Researcher: A tryptophan stands out on a helix of our target, a transglycosylase SLT domain-containing protein from Alphaproteobacteria, and a 71-residue minibinder is modelled against it.

Target sequence: MIGRCRVTLLAGGFASMLSVQGTAVYGVARNGDMLRAETAIDQCIRRADSGRPWLTQTLRALRRQEGGWIGAEVRNRDGSVDLGPMQVNSWWVPRIARLTKRSEAQVRSWLRDDACFNVDAARWIFLSALHDERDFWRAVGIYHSPTGWRQMQYAKGIALIMANDRWAPLGPRARAN

Starting binder: MEEFDFESDDEFILFVHFQFMIIILSEVKDKDDEKSKKIRKKLKKIIKKVRAGKSSADEIRKDMKEILKLL

Here is the predicted structure of the unmutated complex.
Amino acid sequence: MIGRCRVTLLAGGFASMLSVQGTAVYGVARNGDMLRAETAIDQCIRRADSGRPWLTQTLRALRRQEGGWIGAEVRNRDGSVDLGPMQVNSWWVPRIARLTKRSEAQVRSWLRDDACFNVDAARWIFLSALHDERDFWRAVGIYHSPTGWRQMQYAKGIALIMANDRWAPLGPRARAN
Amino acid sequence: MEEFDFESDDEFILFVHFQFMIIILSEVKDKDDEKSKKIRKKLKKIIKKVRAGKSSADEIRKDMKEILKLL
Repeated sequence: MIGRCRVTLLAGGFASMLSVQGTAVYGVARNGDMLRAETAIDQCIRRADSGRPWLTQTLRALRRQEGGWIGAEVRNRDGSVDLGPMQVNSWWVPRIARLTKRSEAQVRSWLRDDACFNVDAARWIFLSALHDERDFWRAVGIYHSPTGWRQMQYAKGIALIMANDRWAPLGPRARAN
Repeated sequence: MEEFDFESDDEFILFVHFQFMIIILSEVKDKDDEKSKKIRKKLKKIIKKVRAGKSSADEIRKDMKEILKLL
């Protein structure tokens, strides 16, 4: 499951984005590069939903709130880092490594640089929380933080995103229900 | 994993916003400040309408934005 999107991105999409990096000469992505990266991330999200449009909408809202990007490594005050487009916390690295039977170094690298691996990890984190809590908004809050007041602040942000966005159908699956 | 299944995007939007409004109501139910009283009054009116089946996804989006502005 997790490795499927990684192979696609590493073999084609990631290499293509690297080839075009010449147009982002001074470390600032050009409009074309940003659009290609955003398209790749959204394709990973649509693939991760497994035919559940509500999950696609949820992952898009989480991504918009997190504001990450391919290659992101954002340091937190506690020494952990948030990795990639969905800002997956490095606390998950040893846990995902155990689950996937991969080294922590490989998992950290994939979370940072492989958009679909990152999205799949975020999906797994959210769905695991949803399974445990049986509450959509608790799962949203837990995705961000184990701290209750931070969970509510985050959930308010997601609620606002969902209230403001009239998302067009995400493809054929969005209409099937 | 627990399965969430919705027949439409509108059904999902109604569900998640309604649930969040219940959560907000719980957070303000015993507070006596004027802001909380205003939020509580608005939420009770919205929740009653939704439970009666008289709210659309577009209406609940608008209602949610109004509530979040008061927070």

How do they meet?

Modeller: That tryptophan, target W137, lies against V16, F20 and I23 of the binder's first helix. Binder F4, F6 and F12 gather around target W54, while the binder's third helix follows the target from K156 to R166. All structures and outcomes here are computed, so each verdict reflects a predicted interface and no laboratory measurement.

Researcher: The first trial combines D5N, F12T, F20Y and L68M. Binder D5 has no steady contact, F12 touches target W54, Q57, F136 and M162, F20 sits among W137, M152, A155, K156 and A159, and L68 meets K156, A159 and L160. What happens?

Modeller: The variant is predicted to bind far worse and cannot be placed reliably. Three hydrophobic contact residues change together, so no single mutation can be blamed. The start remains the working design.

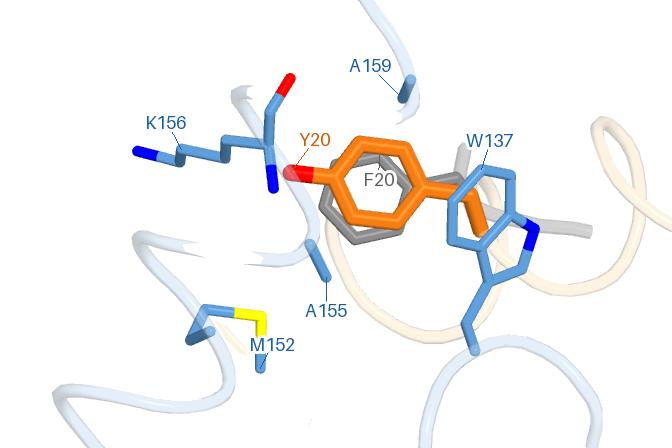
F20Y beside target W137, M152, A155, K156 and A159, with the old side chain gray, the new one orange and target residues blue. Throughout, dashed lines are the polar contacts of just the one model drawn; the text goes by what most predictions agree on, which may be fewer bonds.

Researcher: What about F6I, I13L, F20L and E27A? Besides F20's site, these involve F6 on target W54, I13 grazing Q57 and M162, and E27 against M152.

Modeller: Computed binding falls sharply, with no dependable pose. Two aromatic rings leave the interface, which may matter, but this trial cannot separate the mutations.

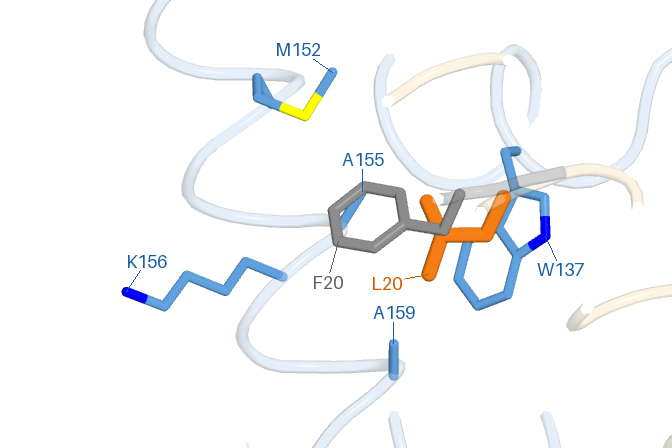
F20L with target W137, M152, A155, K156 and A159.

Researcher: And E3Q, at a binder loop position without a steady target contact?

Modeller: Predicted binding is about the same. Q3 finds no lasting partner either, so the charge here seems unimportant. We keep E3.

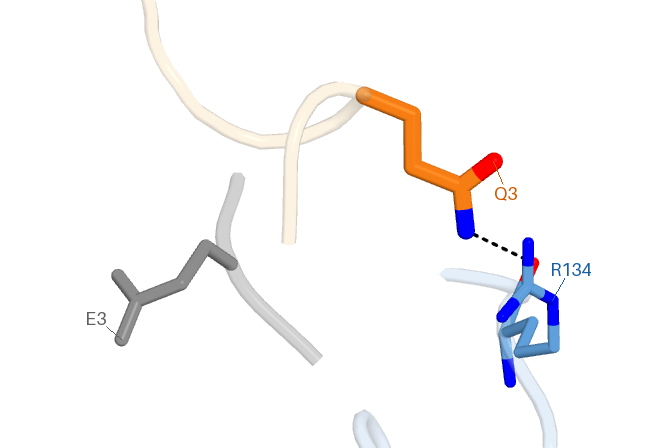
E3Q near target R134, with the old binder laid onto the new pose.

Researcher: Take F20L alone, replacing the ring that lies between target W137 and the M152 to A159 stretch.

Modeller: The modelled interface deteriorates badly, and the binder has no reliable placement. Leucine is hydrophobic too, but its shorter, branched side chain probably fits this space poorly. This mutation could by itself account for the second trial's result.

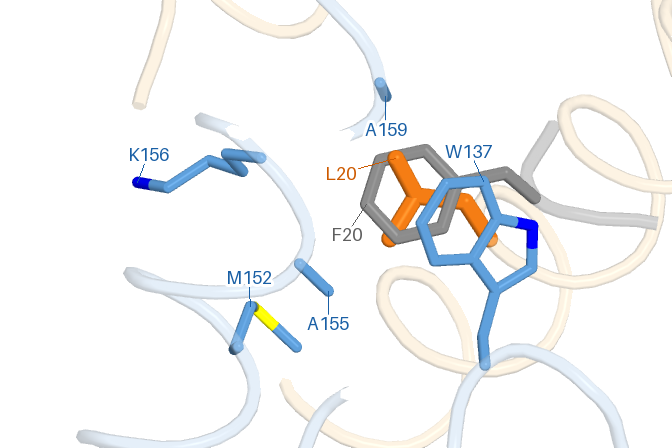
F20L among target W137, M152, A155, K156 and A159.

Researcher: Suppose F20L comes with E2I, D5N and R61K. Binder E2 brushes target H131 and R134, D5 has no regular partner, and R61 rests on A163 near the like-charged R166.

Modeller: That is also predicted to bind far worse, again without a trustworthy pose. F20L is probably sufficient to explain it, and the others do not compensate.

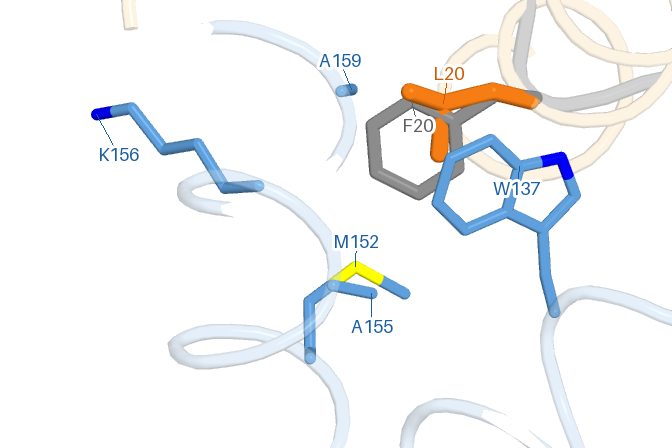
F20L with target W137, M152, A155, K156 and A159, the variant laid onto the earlier design's pose.

Researcher: F12Y adds a hydroxyl to the ring touching target W54, Q57, F136 and M162. How does it fare?

Modeller: It is expected to hurt greatly, leaving the binding arrangement uncertain. These neighbors are mostly nonpolar, and a plausible reason is that the hydroxyl would be buried without a good hydrogen-bond partner.

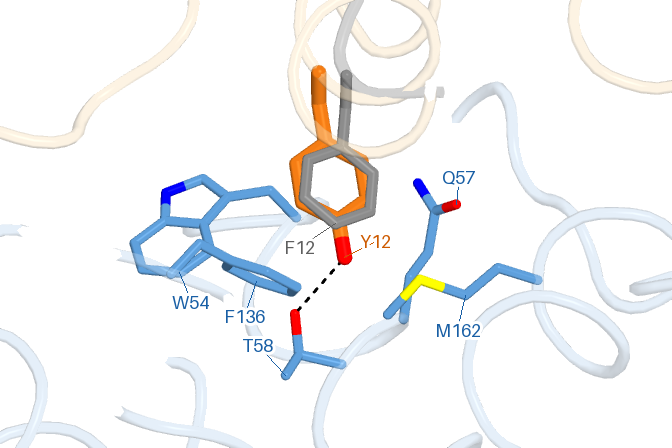
F12Y with target W54, Q57, T58, F136 and M162.

Researcher: Does E7H matter? Binder E7 is in a loop and has no consistent contact.

Modeller: Computed binding hardly moves. H7 stays unengaged as well, which likely explains the tolerance. The working design is unchanged.

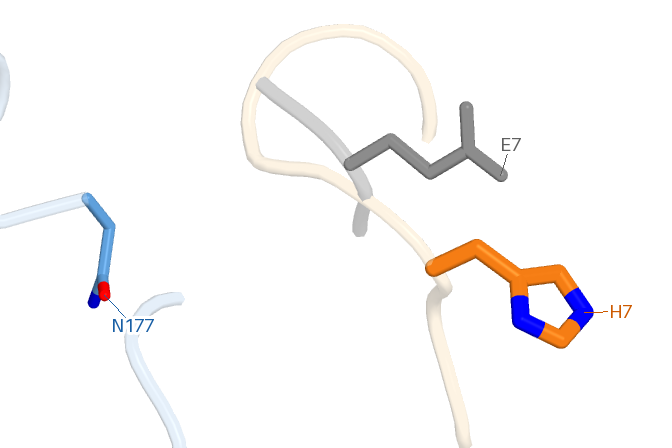
E7H near target N177.

Researcher: What does R61K do alone, where the arginine lies on target A163 and close to R166?

Modeller: The modelled interface is about as good as before. K61 keeps A163 and forms a salt bridge with target D165, but binder D58 loses its bridge to R166. The gain and loss may cancel, and the mutation is not kept here.

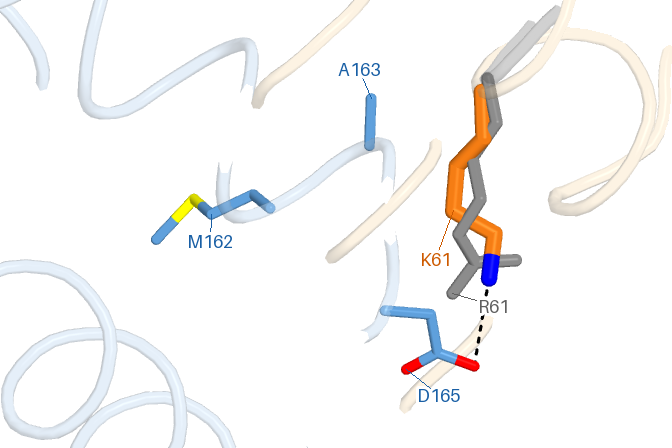
R61K with target M162, A163 and D165.

Researcher: Consider F4I, F20Y, D58W and R61Y. Binder F4 touches target W54, L130 and F136 and makes a backbone hydrogen bond with W54. D58 pairs with R166, while F20 and R61 have the contacts already described.

Modeller: Predicted binding drops steeply, and no pose is credible. Both variants carrying F20Y fare this way, which casts suspicion on it, but each changes other contact residues too.

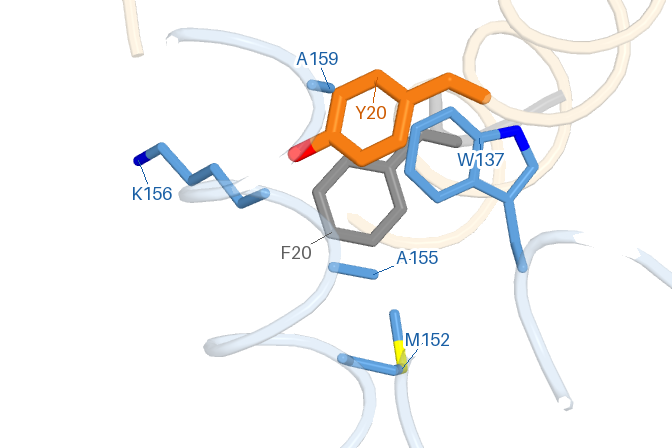
F20Y beside target W137, M152, A155, K156 and A159.

Researcher: How about M1N, F12W, Q19N and K65I? Binder M1 touches target H131, F12 sits by W54 and F136, Q19 skims W137, and K65 lies on A163.

Modeller: This one is predicted to bind worse. W12 retains W54, F136 and M162, trading Q57 for W167. N19 meets W137 and I65 adds N164, but N1 lets go of H131 and binder F6 leaves W54. The larger ring may displace F6, though nothing isolates that. Since tryptophan still allows a pose, bulk alone seems unlikely to explain F12Y.

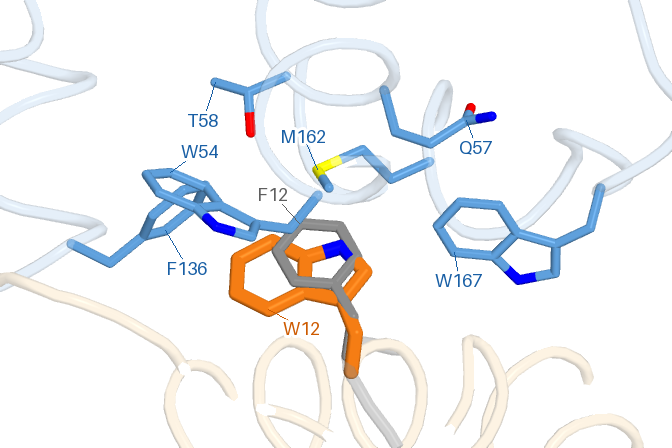
F12W with target W54, Q57, T58, F136, M162 and W167.

Researcher: What of F6Y, on the loop ring that leans against target W54?

Modeller: Computed binding goes down. Y6 still touches W54, and binder M64 even gains target A159, so the contacts do not explain the decline. F6 stays.

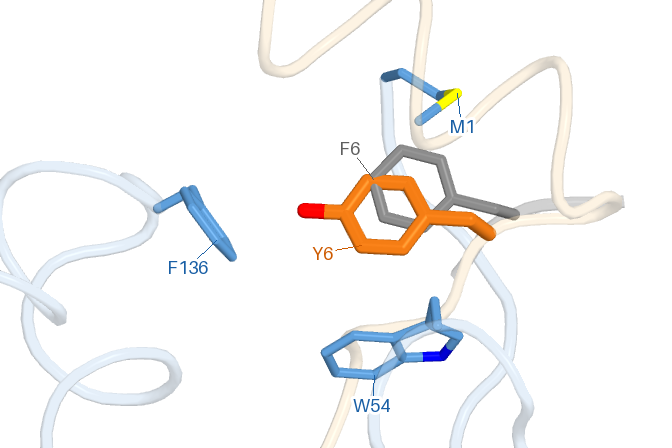
F6Y with target M1, W54 and F136, the old binder laid onto the new pose.

Researcher: L68E puts an acid where the binder's leucine meets target K156, A159 and L160. What follows?

Modeller: A large deterioration of the modelled interface, with no reliable pose. Glutamate might seem suited to a lysine, but leucine probably rests on that lysine's hydrocarbon stem. Burying a charge there, beside alanine and leucine, would be costly.

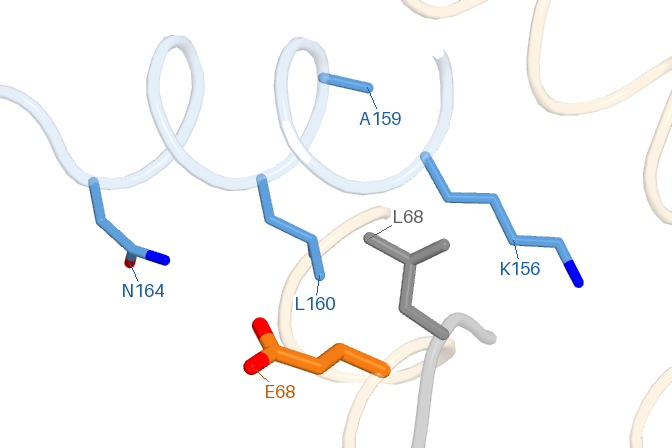
L68E with target K156, A159, L160 and N164.

Researcher: Now F20M, replacing the ring among target W137, M152, A155, K156 and A159?

Modeller: It is predicted to bind better and becomes the working design. M20 keeps all those neighbors, while binder I23 gains target M152 and binder E27 forms a salt bridge with K156. Methionine's flexible, unbranched chain may reach where leucine cannot, while letting the helix settle more snugly than a ring allows.

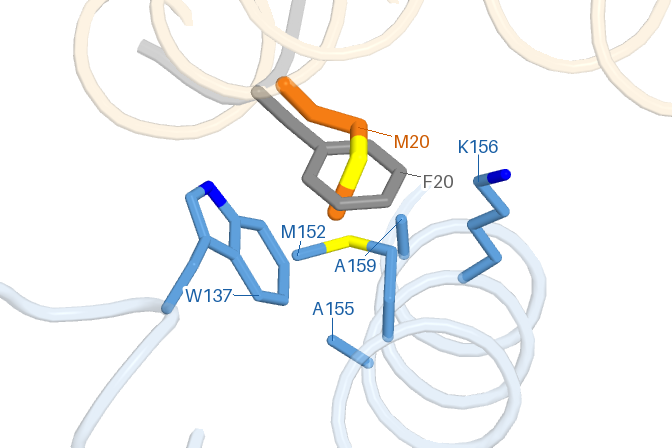
F20M among target W137, M152, A155, K156 and A159.

Researcher: On that background, what does H17F do? The histidine touches target A159, M162 and A163.

Modeller: Computed binding stays roughly level. F17 holds those contacts and also reaches W137. The nonpolar surface appears to accept either ring, and the extra contact brings no clear benefit, so H17 remains for now.

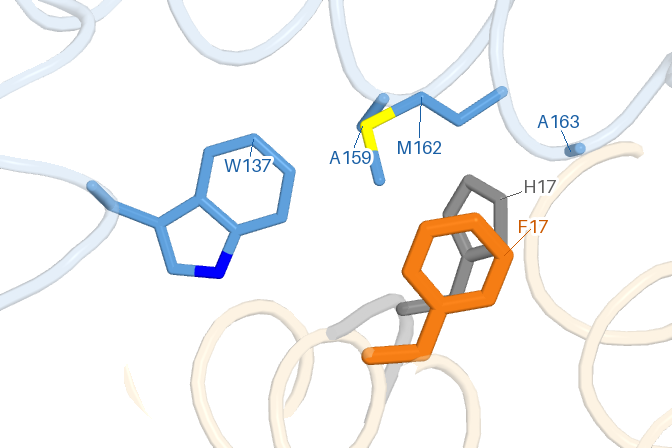
H17F with target W137, A159, M162 and A163.

Researcher: And Q19H, where the binder's glutamine only grazes target W137?

Modeller: It is expected to make little difference. H19 lies more fully against W137, but binder M1 loses target H131 and binder D9 loses L170, perhaps offsetting that. We keep Q19.

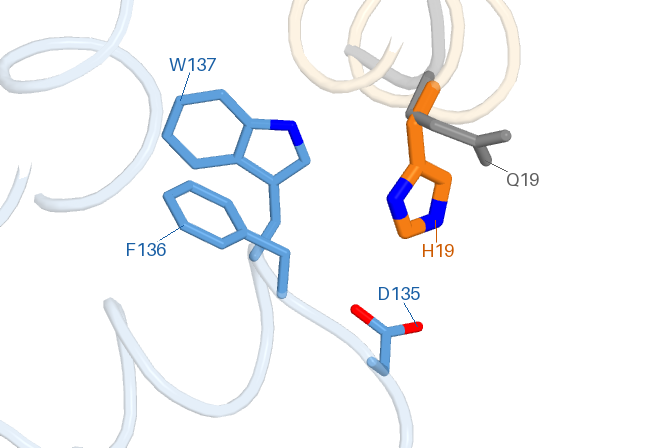
Q19H with target D135, F136 and W137.

Researcher: What if H17F, M21F, D30E and R61K come together? H17 meets target A159, M162 and A163, and M21 and D30 have no steady contacts. In the working design, R61 touches A163 and already bridges to D165.

Modeller: The modelled interface improves, and all four are carried forward. F17 adds W137, K61 preserves the arginine's contacts, and F21 and E30 remain off the target. Binder D9 loses L170 and M20 loses A159. H17F and R61K each changed little alone, the latter on the starting design, so the gain may be joint or come indirectly through F21 or E30. The contacts do not settle it.

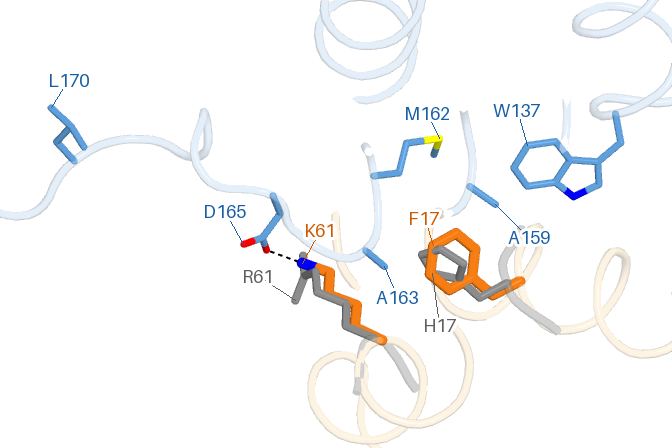
H17F and R61K with target W137, A159, M162, A163, D165 and L170.

Researcher: Take F4I, D9V, E27K and L71A. Binder F4 holds target W54, L130 and F136, and D9 lightly touches P53, W54 and Q57. E27 pairs with K156, which L71 also touches.

Modeller: Computed binding declines, so the working design stands. I4 keeps only L130, K27 loses the salt bridge, A71 scarcely reaches K156, and binder M20 slips off M152 and K156. V9 does rest on P53 and Q57, and binder D5 gains target R52 and a hydrogen bond to W54. Those gains apparently cannot replace the lost ring and the hold on K156, though the individual costs are unknown.

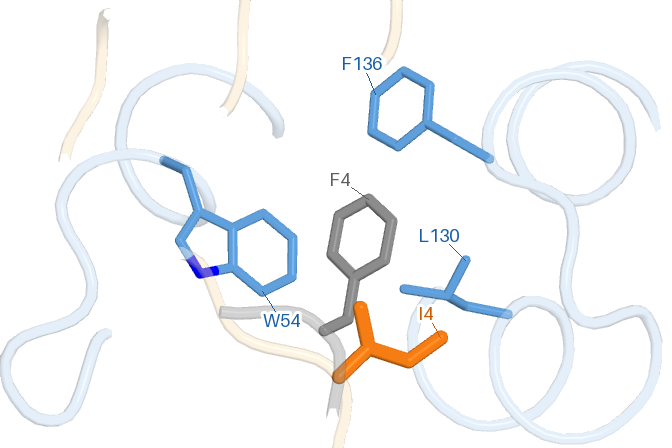
F4I with target W54, L130 and F136.

Researcher: What about K61E, where the lysine lies against target A163 and D165 and forms a salt bridge with the latter?

Modeller: It is predicted to bind far worse, and the placement becomes unreliable. An acid facing D165 probably turns attraction into repulsion, consistent with both arginine and lysine being accepted here. K61 stays.

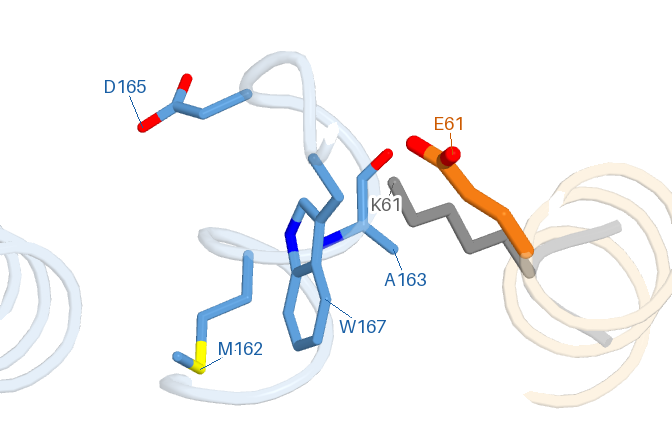
K61E with target M162, A163, D165 and W167.

Researcher: Which design is best overall?

Modeller: The one carrying H17F, F20M, M21F, D30E and R61K. It is predicted to bind far better than the start, with a confidently modelled interface.

Its sequence: MEEFDFESDDEFILFVFFQMFIIILSEVKEKDDEKSKKIRKKLKKIIKKVRAGKSSADEIKKDMKEILKLL

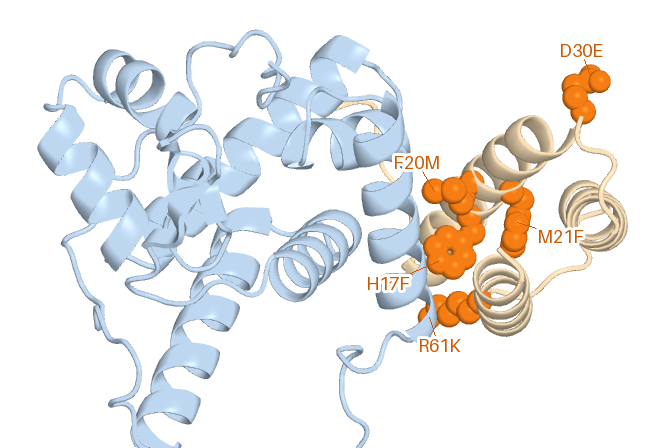
The final complex, with the target pale blue, the binder pale orange and side chains that differ from the start as orange spheres.

Researcher: So what does this target want from a binder?

Modeller: The predictions favor a broad hydrophobic face with well-placed charges at its edge. Around target W54 and F136, they favor phenylalanine at binder positions 6 and 12, and probably 4. Along target W137, binder V16, F17, M20 and I23 carry the interface. Methionine is the best residue tried at 20, while 17 accepts histidine or phenylalanine.

On the third helix, the predictions favor nonpolar L68 against target K156, A159 and L160, with binder M64, K65 and L71 alongside. They also favor a positive side chain at 61 facing target D165 and, less certainly, an acid at 27 facing K156. Binder positions 3, 7 and 19 tolerate the changes tried.

They argue against tyrosine at 6 or 12, leucine at 20, and glutamate at 61 or 68. Tyrosine at 20 is suspect but never tested alone.